Engineer: How does a nanobody grip a largely helical patch where aromatic and aliphatic side chains lie beside polar groups? It has to cover the greasy surface without stranding hydrogen-bond partners. The target is a bacterial DUF6922 domain-containing protein.

Target sequence: MAILVKKIGGRKYAYLAYRHGKKVVHKYLGTASNPEVMQKMQEMAKEKEIPDKFSTLFWDTAPSRIDLKKNSRYVIERVLEIGGLNAVQWIQRIYPTRLIIEVCESSRKVSERSKNFWRIWLGY

Starting nanobody: QLQLVESGGGLVQAGGSMRLSCAASGTSGRTIYGWHRQAPGKQRELVAKILDDVGRYDDSVKGRFTISRDNTKNTVYLQMNSLKVEDTAVYYCAAFTLGSDGKVYWGQGTQVTVSS

Folding the sequences together gives this model.
């Protein structure tokens, strides 16, 4: 789910893009100057940012190159292998726990010791 | 070698309180500690677990039990309040350390008996 902004005649219009079945649907939210739309855009932008306290987990990659949605596997792998509980709690707020478990079990980049540790903590 | 020794069990009246202790030695890394219990004729079940200062609880004990850790990090506690007859069990301390041999280590257990 994402917000798209279209600029028409010097004004910006915001749409919510989401998947409905096999289609991507665009729902008009209003002008980008609308306070409710601005608040929603700010909230979604904040959810797309890596918190500063976790930036060191991605020290070898520019933060602007990391898309939390498109690069979810990479983010999860790094958190499980070198992150702490705070980082795991962070990704649990943005990814379903079942996705985190799937990556933990299927990824060759998560060591067996890390897999065992998070199995115990997550309870599966 | 990781070793766990429970203490603090005994007999208590329903509605009462009891504090279990688990002395841990030999840990050398980030460790998940837990309390499990086994009532007669039942499977061993998780009661609570703690990593760093974050506790997680089985629904049956939420709001009544509190897991905590000593700041010196050698002892884990289970504070049990508003005890019920159904809490009667042998309580086991458990530990799993990141980077270890991959095994969960268990203590010998301590009996908790709640009388009506």
């Amino acid at each position: 789910m994402a917000i798209l902004v279209k600029k028409i005649g010097g004004r910006k219009y915001a749409y919510l893009a989401y998947r409905h079945g096999k289609k991507v649907v665009h729902k008009y939210l209003g002008t980008a100057s609308n306070p409710e739309v601005m608040q929603k855009m700010q909230e979604m932008a904040k959810e797309k940012e890596i918190p500063d306290k976790f930036s060191t987990l991605f020290w070898d990659t520019a933060p602007s190159r990391i898309d939390l949605k498109k690069n979810s596997r990479y983010v999860i792998e790094r958190v499980l292998e070198i992150g702490g509980l705070n980082a795991v709690q962070w990704i649990q707020r943005i990814y379903p726990t079942r996705l985190i478990i799937e990556v933990c079990e299927s990824s060759r980049k998560v060591s067996e010791r890390s897999k065992n540790f998070w199995r115990i903590w997550l309870g599966y | 070698q990781l070793q766990l020794v429970e203490s603090g069990g005994g007999l208590v009246q329903a509605g009462g309180s009891m504090r279990l202790s688990c002395a841990a030695s030999g840990t050398s890394g980030r460790t998940i500690y837990g309390w499990h219990r086994q009532a007669p004729g039942k499977q061993r079940e998780l009661v609570a677990k703690i990593l760093d200062d974050v506790g997680r609880y089985d629904d049956s004990v939420k709001g009544r039990f509190t897991i905590s850790r000593d700041n010196t990090k050698n002892t884990v506690y289970l504070q049990m309040n508003s005890l019920k007859v159904e809490d009667t069990a042998v309580y086991y301390c458990a530990a799993f350390t990141l980077g270890s041999d991959g095994k969960v280590y268990w203590g010998q257990g301590t009996q908790v008996t709640v009388s009506s």

Analyst: All structures and outcomes here are computed, and none is measured. Numbering is sequential along each chain, with no antibody scheme. Initially, the binder's CDR1 meets target Phe117, Ile120 and Trp121, CDR2 lies mainly over target Leu85 and Trp121, and CDR3 reaches target Arg113, Asn116, Phe117 and Ile120.

Engineer: What comes of tryptophan in place of Leu51 and phenylalanine in place of Val54, in the binder's CDR2?

Analyst: The mutant scores below the start. Both original residues contact target Leu85 and Trp121, and Leu51 also reaches Phe117 and Trp118. No reliable placement emerges, perhaps because the rings crowd this surface.

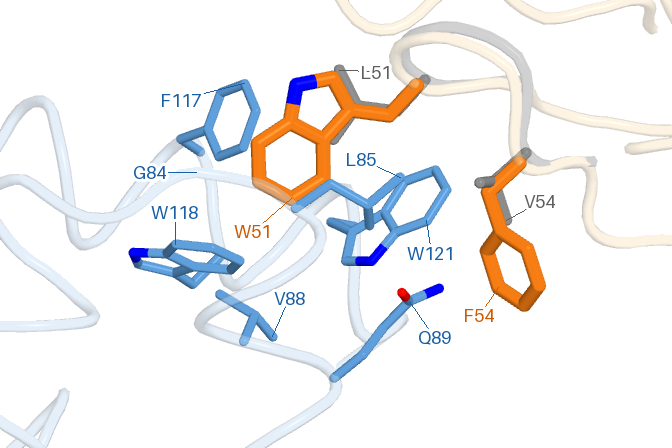
Tryptophan in place of Leu51 and phenylalanine in place of Val54 appear near target Leu85 and Trp121, with old side chains gray, new ones orange and target residues blue. The close-ups each come from a single predicted structure, whose polar contacts are dashed; the description keeps to bonds found in a majority of the models.

Engineer: And leucine in place of Ile32 in CDR1, with valine in place of Ile50 in CDR2?

Analyst: That is a far poorer predicted binder, with an uncertain pose. Ile32 rests against target Phe117, Ile120 and Trp121, whereas Ile50 only grazes Trp121. Leucine's different branching may spoil the fit, though either substitution could be responsible.

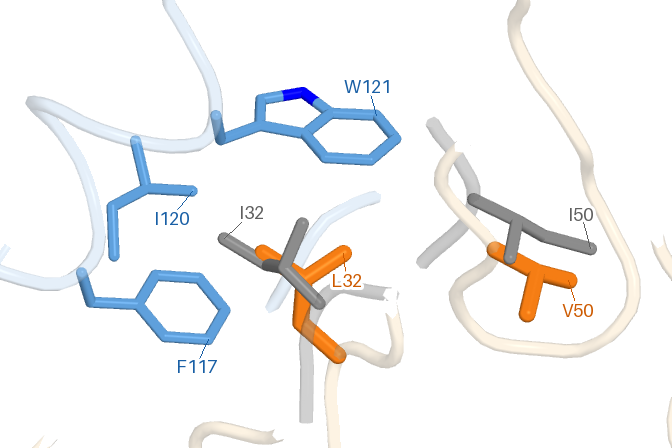
Leucine in place of Ile32 and valine in place of Ile50 appear with target Phe117, Ile120 and Trp121.

Engineer: What about leucine in place of Arg30 in CDR1 and serine in place of Gly99 in CDR3?

Analyst: This scores above the start and becomes the running best. Leu30 keeps arginine's contact with target Phe117 and adds Trp118. Gly99 brushed target Arg113, while Ser99 has no lasting contact. Extra nonpolar burial may help, but neither substitution is isolated.

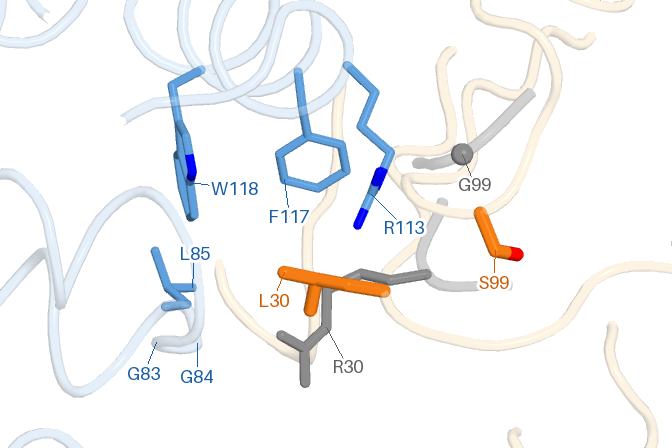
Leucine in place of Arg30 and serine in place of Gly99 appear with target Arg113, Phe117 and Trp118.

Engineer: Lysine in place of Arg56 in CDR2, with tyrosine in place of Leu98 in CDR3?

Analyst: It is a better predicted binder, and both substitutions carry forward. Lys56 preserves packing against target Trp121. Tyr98 retains leucine's contacts with target Arg113 and Phe117, adds Ser114, and hydrogen-bonds to Arg113 and Ser114. A ring tipped with a hydroxyl plausibly suits this partly polar surface.

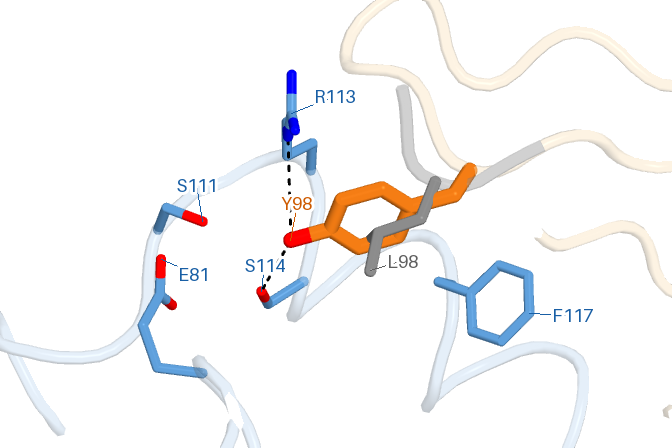
Tyrosine in place of Leu98 is shown with target Arg113, Ser114 and Phe117.

Engineer: How about leucine in place of Ile32 with glutamate in place of Leu51?

Analyst: The pair scores far below the running best and cannot be placed reliably. Glutamate would bring charge to the hydrophobic patch that Leu51 covers, probably a costly burial, although Leu32 may also hurt.

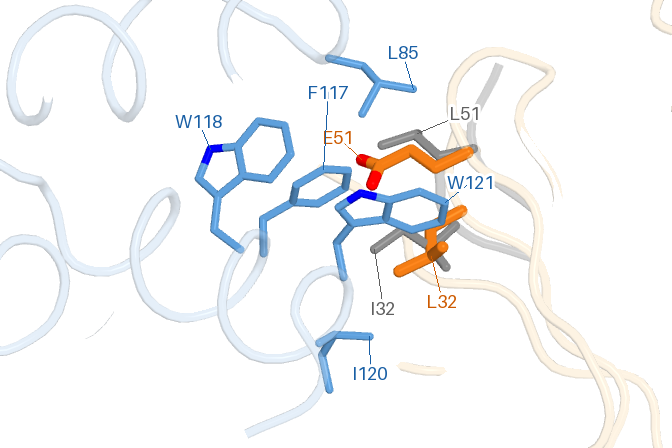
Glutamate in place of Leu51 and leucine in place of Ile32 are overlaid on the earlier pose near target Leu85, Phe117 and Trp121.

Engineer: And leucine in place of Ile32 with tryptophan in place of Ile50?

Analyst: Again a far poorer predicted binder, with no dependable pose. Every Leu32 mutant fares badly, suggesting that the target's aromatic surface prefers isoleucine's shape, but each carries a second substitution.

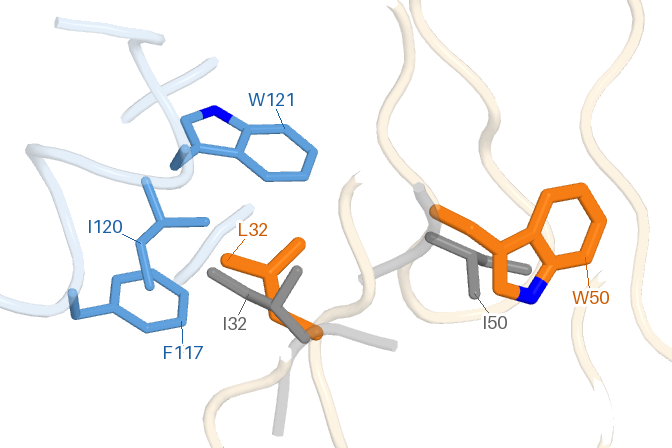
Leucine in place of Ile32 and tryptophan in place of Ile50 appear with target Phe117, Ile120 and Trp121.

Engineer: Isoleucine in place of Leu30 and serine in place of Val54?

Analyst: Together they score far below the running best. Position 30 still contacts target Phe117, but Ser54 only skims target Leu85, Gln89 and Trp121. Losing valine's hydrophobic packing is the likelier cause.

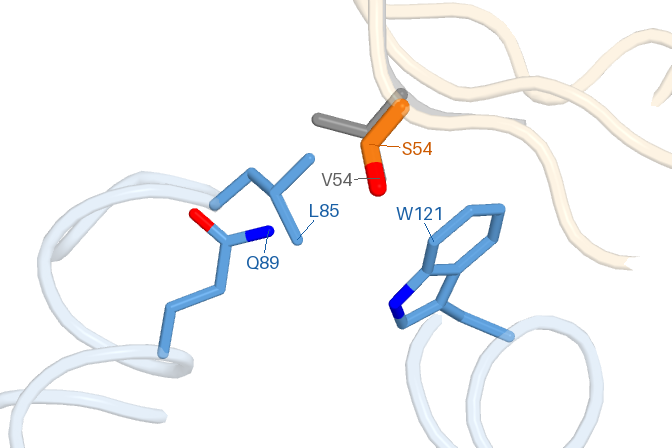
Serine in place of Val54 is shown with target Leu85, Gln89 and Trp121.

Engineer: What follows from valine in place of Lys49 in CDR2 and histidine in place of Ser100 in CDR3?

Analyst: A far poorer predicted binder, in a different pose. Lys49's hydrogen bonds to the backbone of target Ile120 and Trp121 disappear, as does Ser100's backbone bond to target Asn116. Val49 lies against target Leu85, Phe117 and Trp121, which apparently cannot compensate.

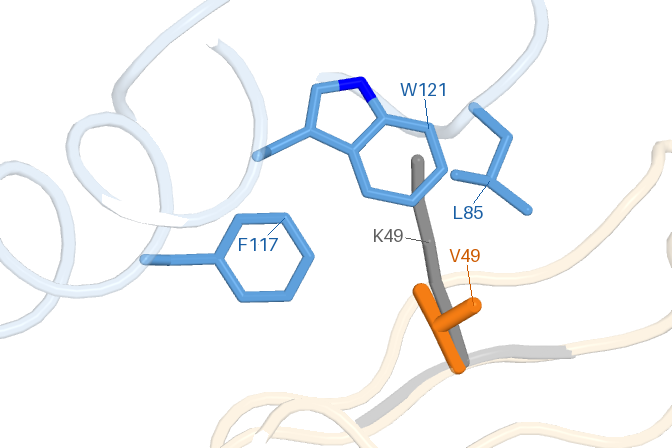
Valine in place of Lys49 appears near target Leu85, Phe117 and Trp121, with the old binder overlaid on the new pose.

Engineer: Asparagine in place of Leu30, with phenylalanine in place of Tyr98?

Analyst: This scores below the running best. Both positions keep their packing partners, but phenylalanine loses the hydrogen bonds to target Arg113 and Ser114. That suggests the hydroxyl matters, though Asn30 may contribute.

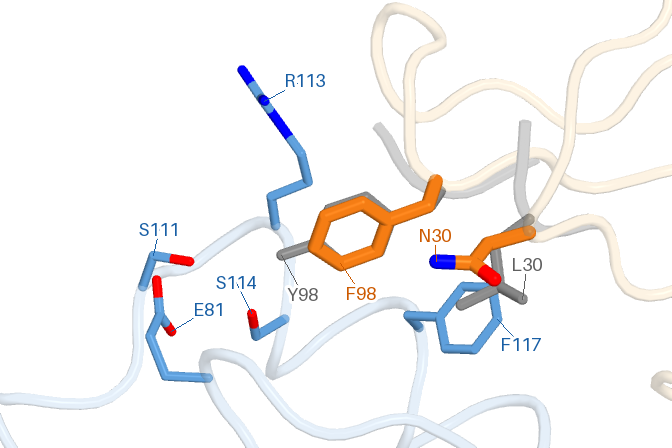
Phenylalanine in place of Tyr98 and asparagine in place of Leu30 appear with target Arg113, Ser114 and Phe117.

Engineer: Within CDR3, what about threonine in place of Phe96 and leucine in place of Tyr98?

Analyst: The mutant scores far below the running best, and its placement is unresolved. Phe96 spans target Asn116, Phe117 and Ile120, probably too much surface for threonine, and leucine cannot supply tyrosine's hydrogen bonds.

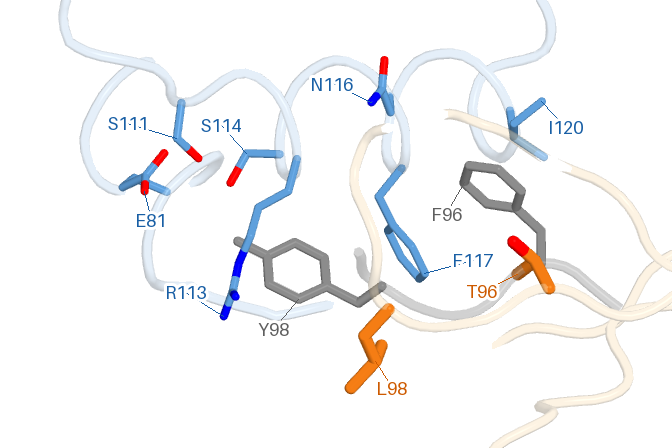
Leucine in place of Tyr98 and threonine in place of Phe96 are overlaid on the earlier pose near target Ser114, Phe117 and Ile120.

Engineer: Leucine in place of Ile50 and isoleucine in place of Leu51?

Analyst: The swap gives a far poorer predicted binder with no trustworthy pose. Hydrophobicity hardly changes, so shape probably matters, either where Leu51 meets the target's rings or within CDR2 itself.

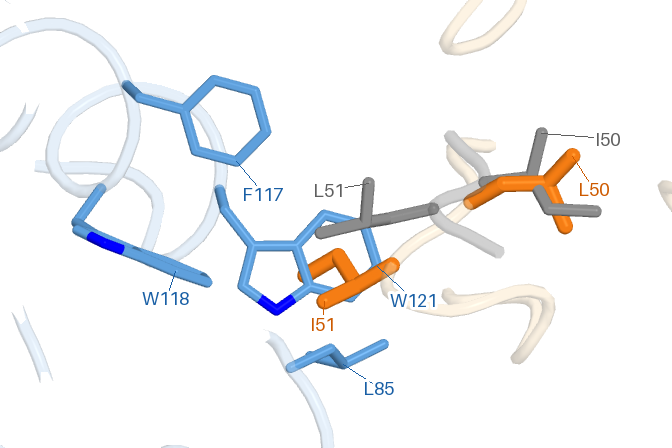
Isoleucine in place of Leu51 and leucine in place of Ile50 are overlaid on the earlier pose near target Trp118 and Trp121.

Engineer: And isoleucine in place of Leu51 with leucine in place of Lys56?

Analyst: That scores below the running best. Ile51 keeps target Leu85, Phe117 and Trp121 but misses Trp118, and binder Asp52 loses contact with Leu85. Leu56 still meets target Trp121, so the altered branching at 51 may be the cost.

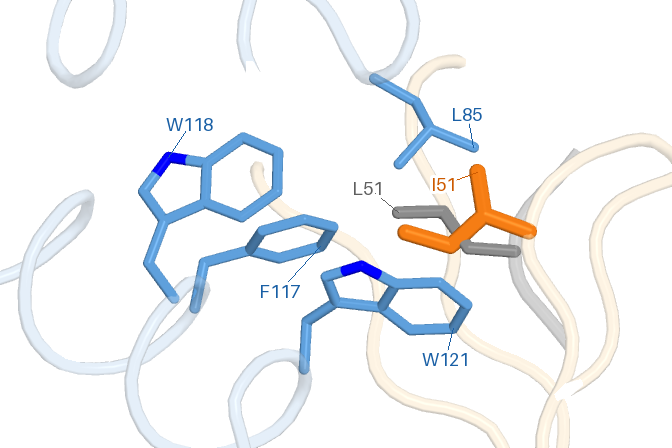
Isoleucine in place of Leu51 is shown with target Leu85, Phe117, Trp118 and Trp121.

Engineer: Phenylalanine in place of Thr97 and glutamate in place of Tyr98, both in CDR3?

Analyst: They make a far poorer predicted binder. Position 97 only grazes target Phe117 either way. Glu98 keeps Phe117 but loses target Arg113 and Ser114, forming no salt bridge despite the nearby arginine.

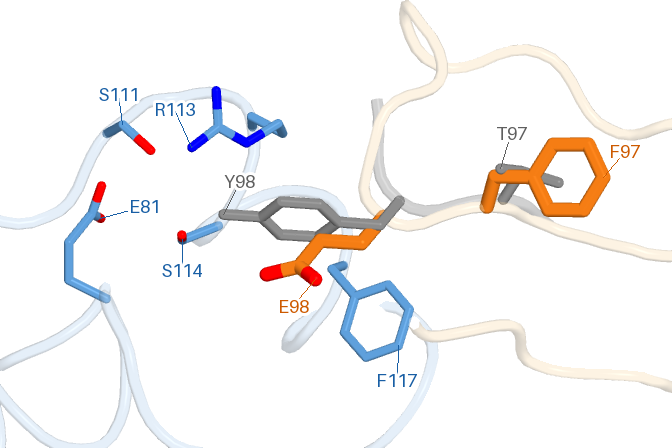
Glutamate in place of Tyr98 and phenylalanine in place of Thr97 appear with target Arg113, Ser114 and Phe117.

Engineer: What about arginine in place of Leu30, with threonine in place of Val104 in CDR3?

Analyst: This scores above the running best and replaces it. The restored Arg30 keeps target Phe117 and now hydrogen-bonds to the backbone of target Gly83, while binder Asp52 leaves target Leu85. Neither residue at 104 makes a stable contact. The new bond may help, but Thr104 could act indirectly.

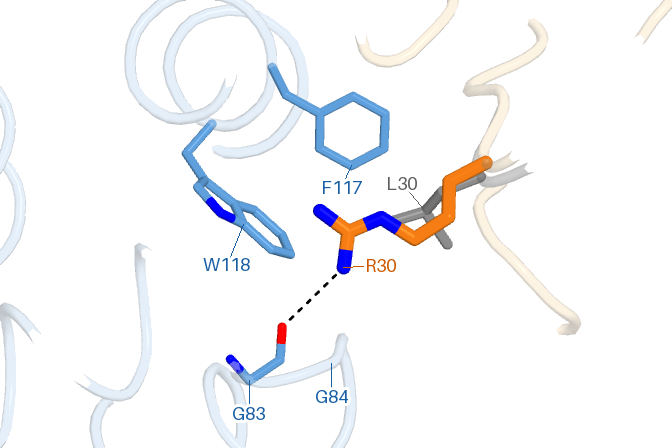
Arginine in place of Leu30 is shown with target Gly83 and Phe117.

Engineer: Proline in place of Lys49 and methionine in place of Tyr98?

Analyst: The result is a far poorer predicted binder. Pro49 touches target Trp121 without lysine's hydrogen bonds, Met98 loses target Ser114, and binder Ser99 and Ser100 lose the backbone bonds both now make to target Asn116. Packing alone seems insufficient.

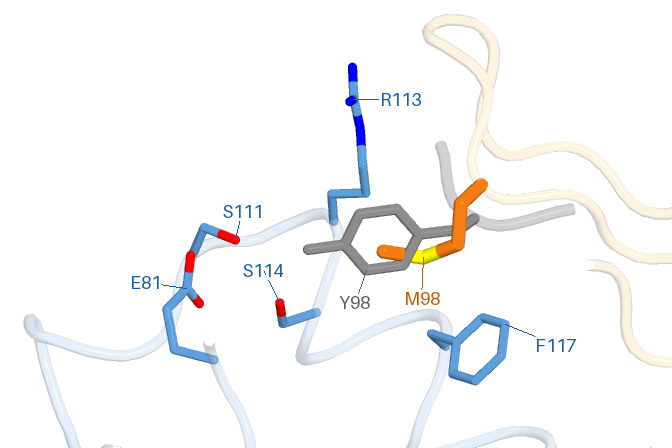
Methionine in place of Tyr98 is shown with target Arg113, Ser114 and Phe117.

Engineer: Leucine in place of Arg30, with glutamine in place of Ser100?

Analyst: It scores about level with the running best, which stays. Leu30 gives up the bond to target Gly83, while binder Asp52 regains target Leu85. Gln100 preserves serine's contact with target Arg113 and its backbone bond to Asn116, which may explain the tolerance.

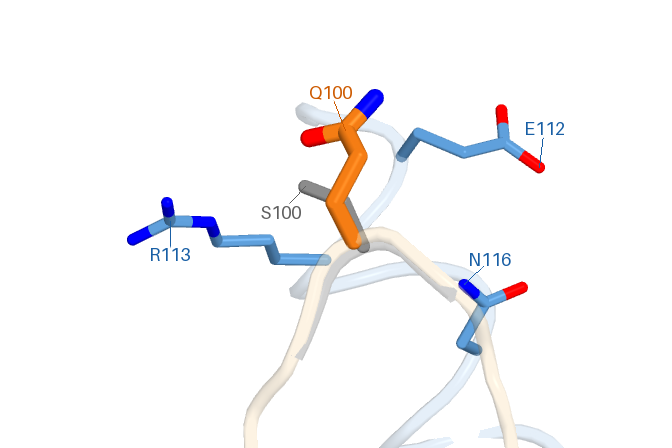
Glutamine in place of Ser100 is shown with target Glu112, Arg113 and Asn116.

Engineer: And tyrosine in place of Ile50 with glutamine in place of Tyr98?

Analyst: This mutant scores far below the running best. Tyr50 remains marginal to the interface. Gln98 still bonds to target Ser114 but packs only against Phe117, suggesting that the ring matters too. Although binder Asp52 regains target Leu85, Lys56 loses a bond to the target's Trp121 backbone, and Ser99 and Ser100 lose theirs to target Asn116.

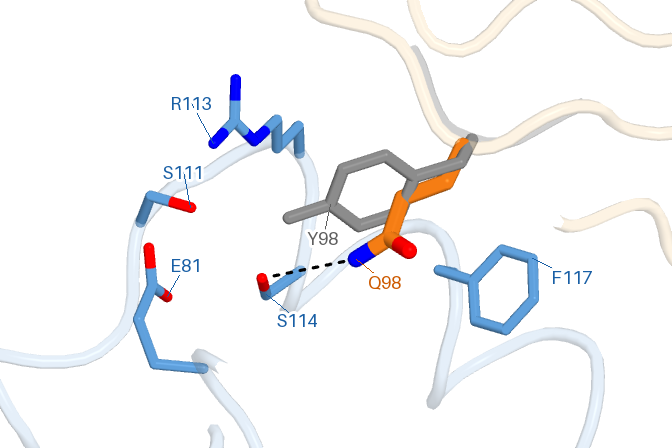
Glutamine in place of Tyr98 is shown with target Arg113, Ser114 and Phe117.

Engineer: Proline in place of Phe96 and tyrosine in place of Asp101, in CDR3?

Analyst: That is a far poorer predicted binder, and its pose shifts. Phe96's packing and Asp101's faint contact with target Asn116 vanish. Binder Tyr98 also loses target Ser114, and Ser100 its bond to Asn116. Proline may distort the loop as well as removing a ring.

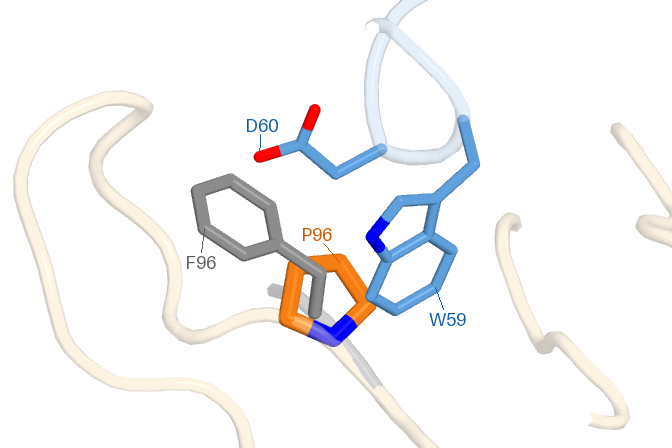
Proline in place of Phe96 appears with target Trp59 and Asp60, with the old binder overlaid on the new pose.

Engineer: Leucine in place of Lys49 and arginine in place of Ser99?

Analyst: The pair scores far below the running best, without a credible pose. Leucine cannot replace lysine's hydrogen bonds to the target backbone, a lack shared by valine and proline. Arg99 might also disturb the loop beside target Asn116.

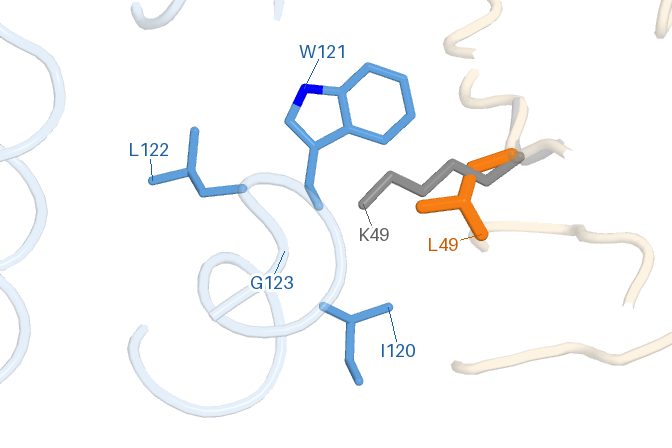
Leucine in place of Lys49 is overlaid on the earlier pose near target Ile120 and Trp121.

Engineer: Which design is best overall?

Analyst: The one with lysine in place of Arg56, tyrosine in place of Leu98, serine in place of Gly99 and threonine in place of Val104. It is a far better predicted binder than the start, with a confidently modelled interface.

Final sequence: QLQLVESGGGLVQAGGSMRLSCAASGTSGRTIYGWHRQAPGKQRELVAKILDDVGKYDDSVKGRFTISRDNTKNTVYLQMNSLKVEDTAVYYCAAFTYSSDGKTYWGQGTQVTVSS

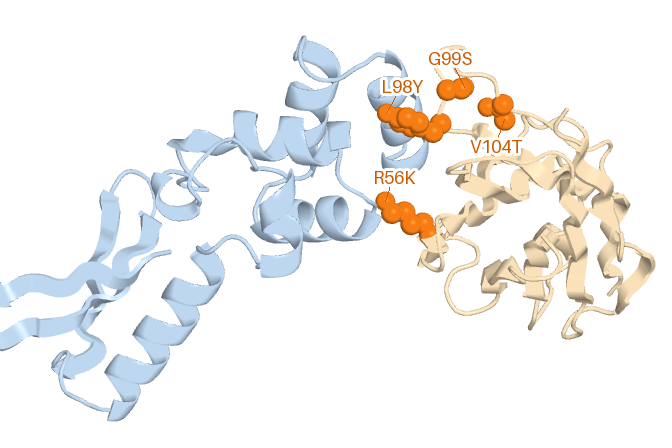
The final complex shows the target in pale blue and the binder in pale orange, with side chains that differ from the start as orange spheres.

Engineer: So what does this target want from a binder?

Analyst: The predictions favor closely fitted hydrophobic side chains, the binder's Ile32, Leu51, Val54 and Phe96, over target Leu85, Phe117, Trp118, Ile120 and Trp121. Around them they favor hydrogen bonds: Lys49 and Lys56 to the target backbone, Tyr98 offering both ring and hydroxyl at target Ser114, and backbone bonds from binder positions 99 and 100 to target Asn116. Binder position 30 accommodates arginine or leucine.

Because substitutions come in pairs, individual roles remain inferences. Still, the predictions argue against changing the branching or bulk of the hydrophobic core, putting polar groups into it, removing Lys49's amine, or keeping only half of Tyr98's chemistry.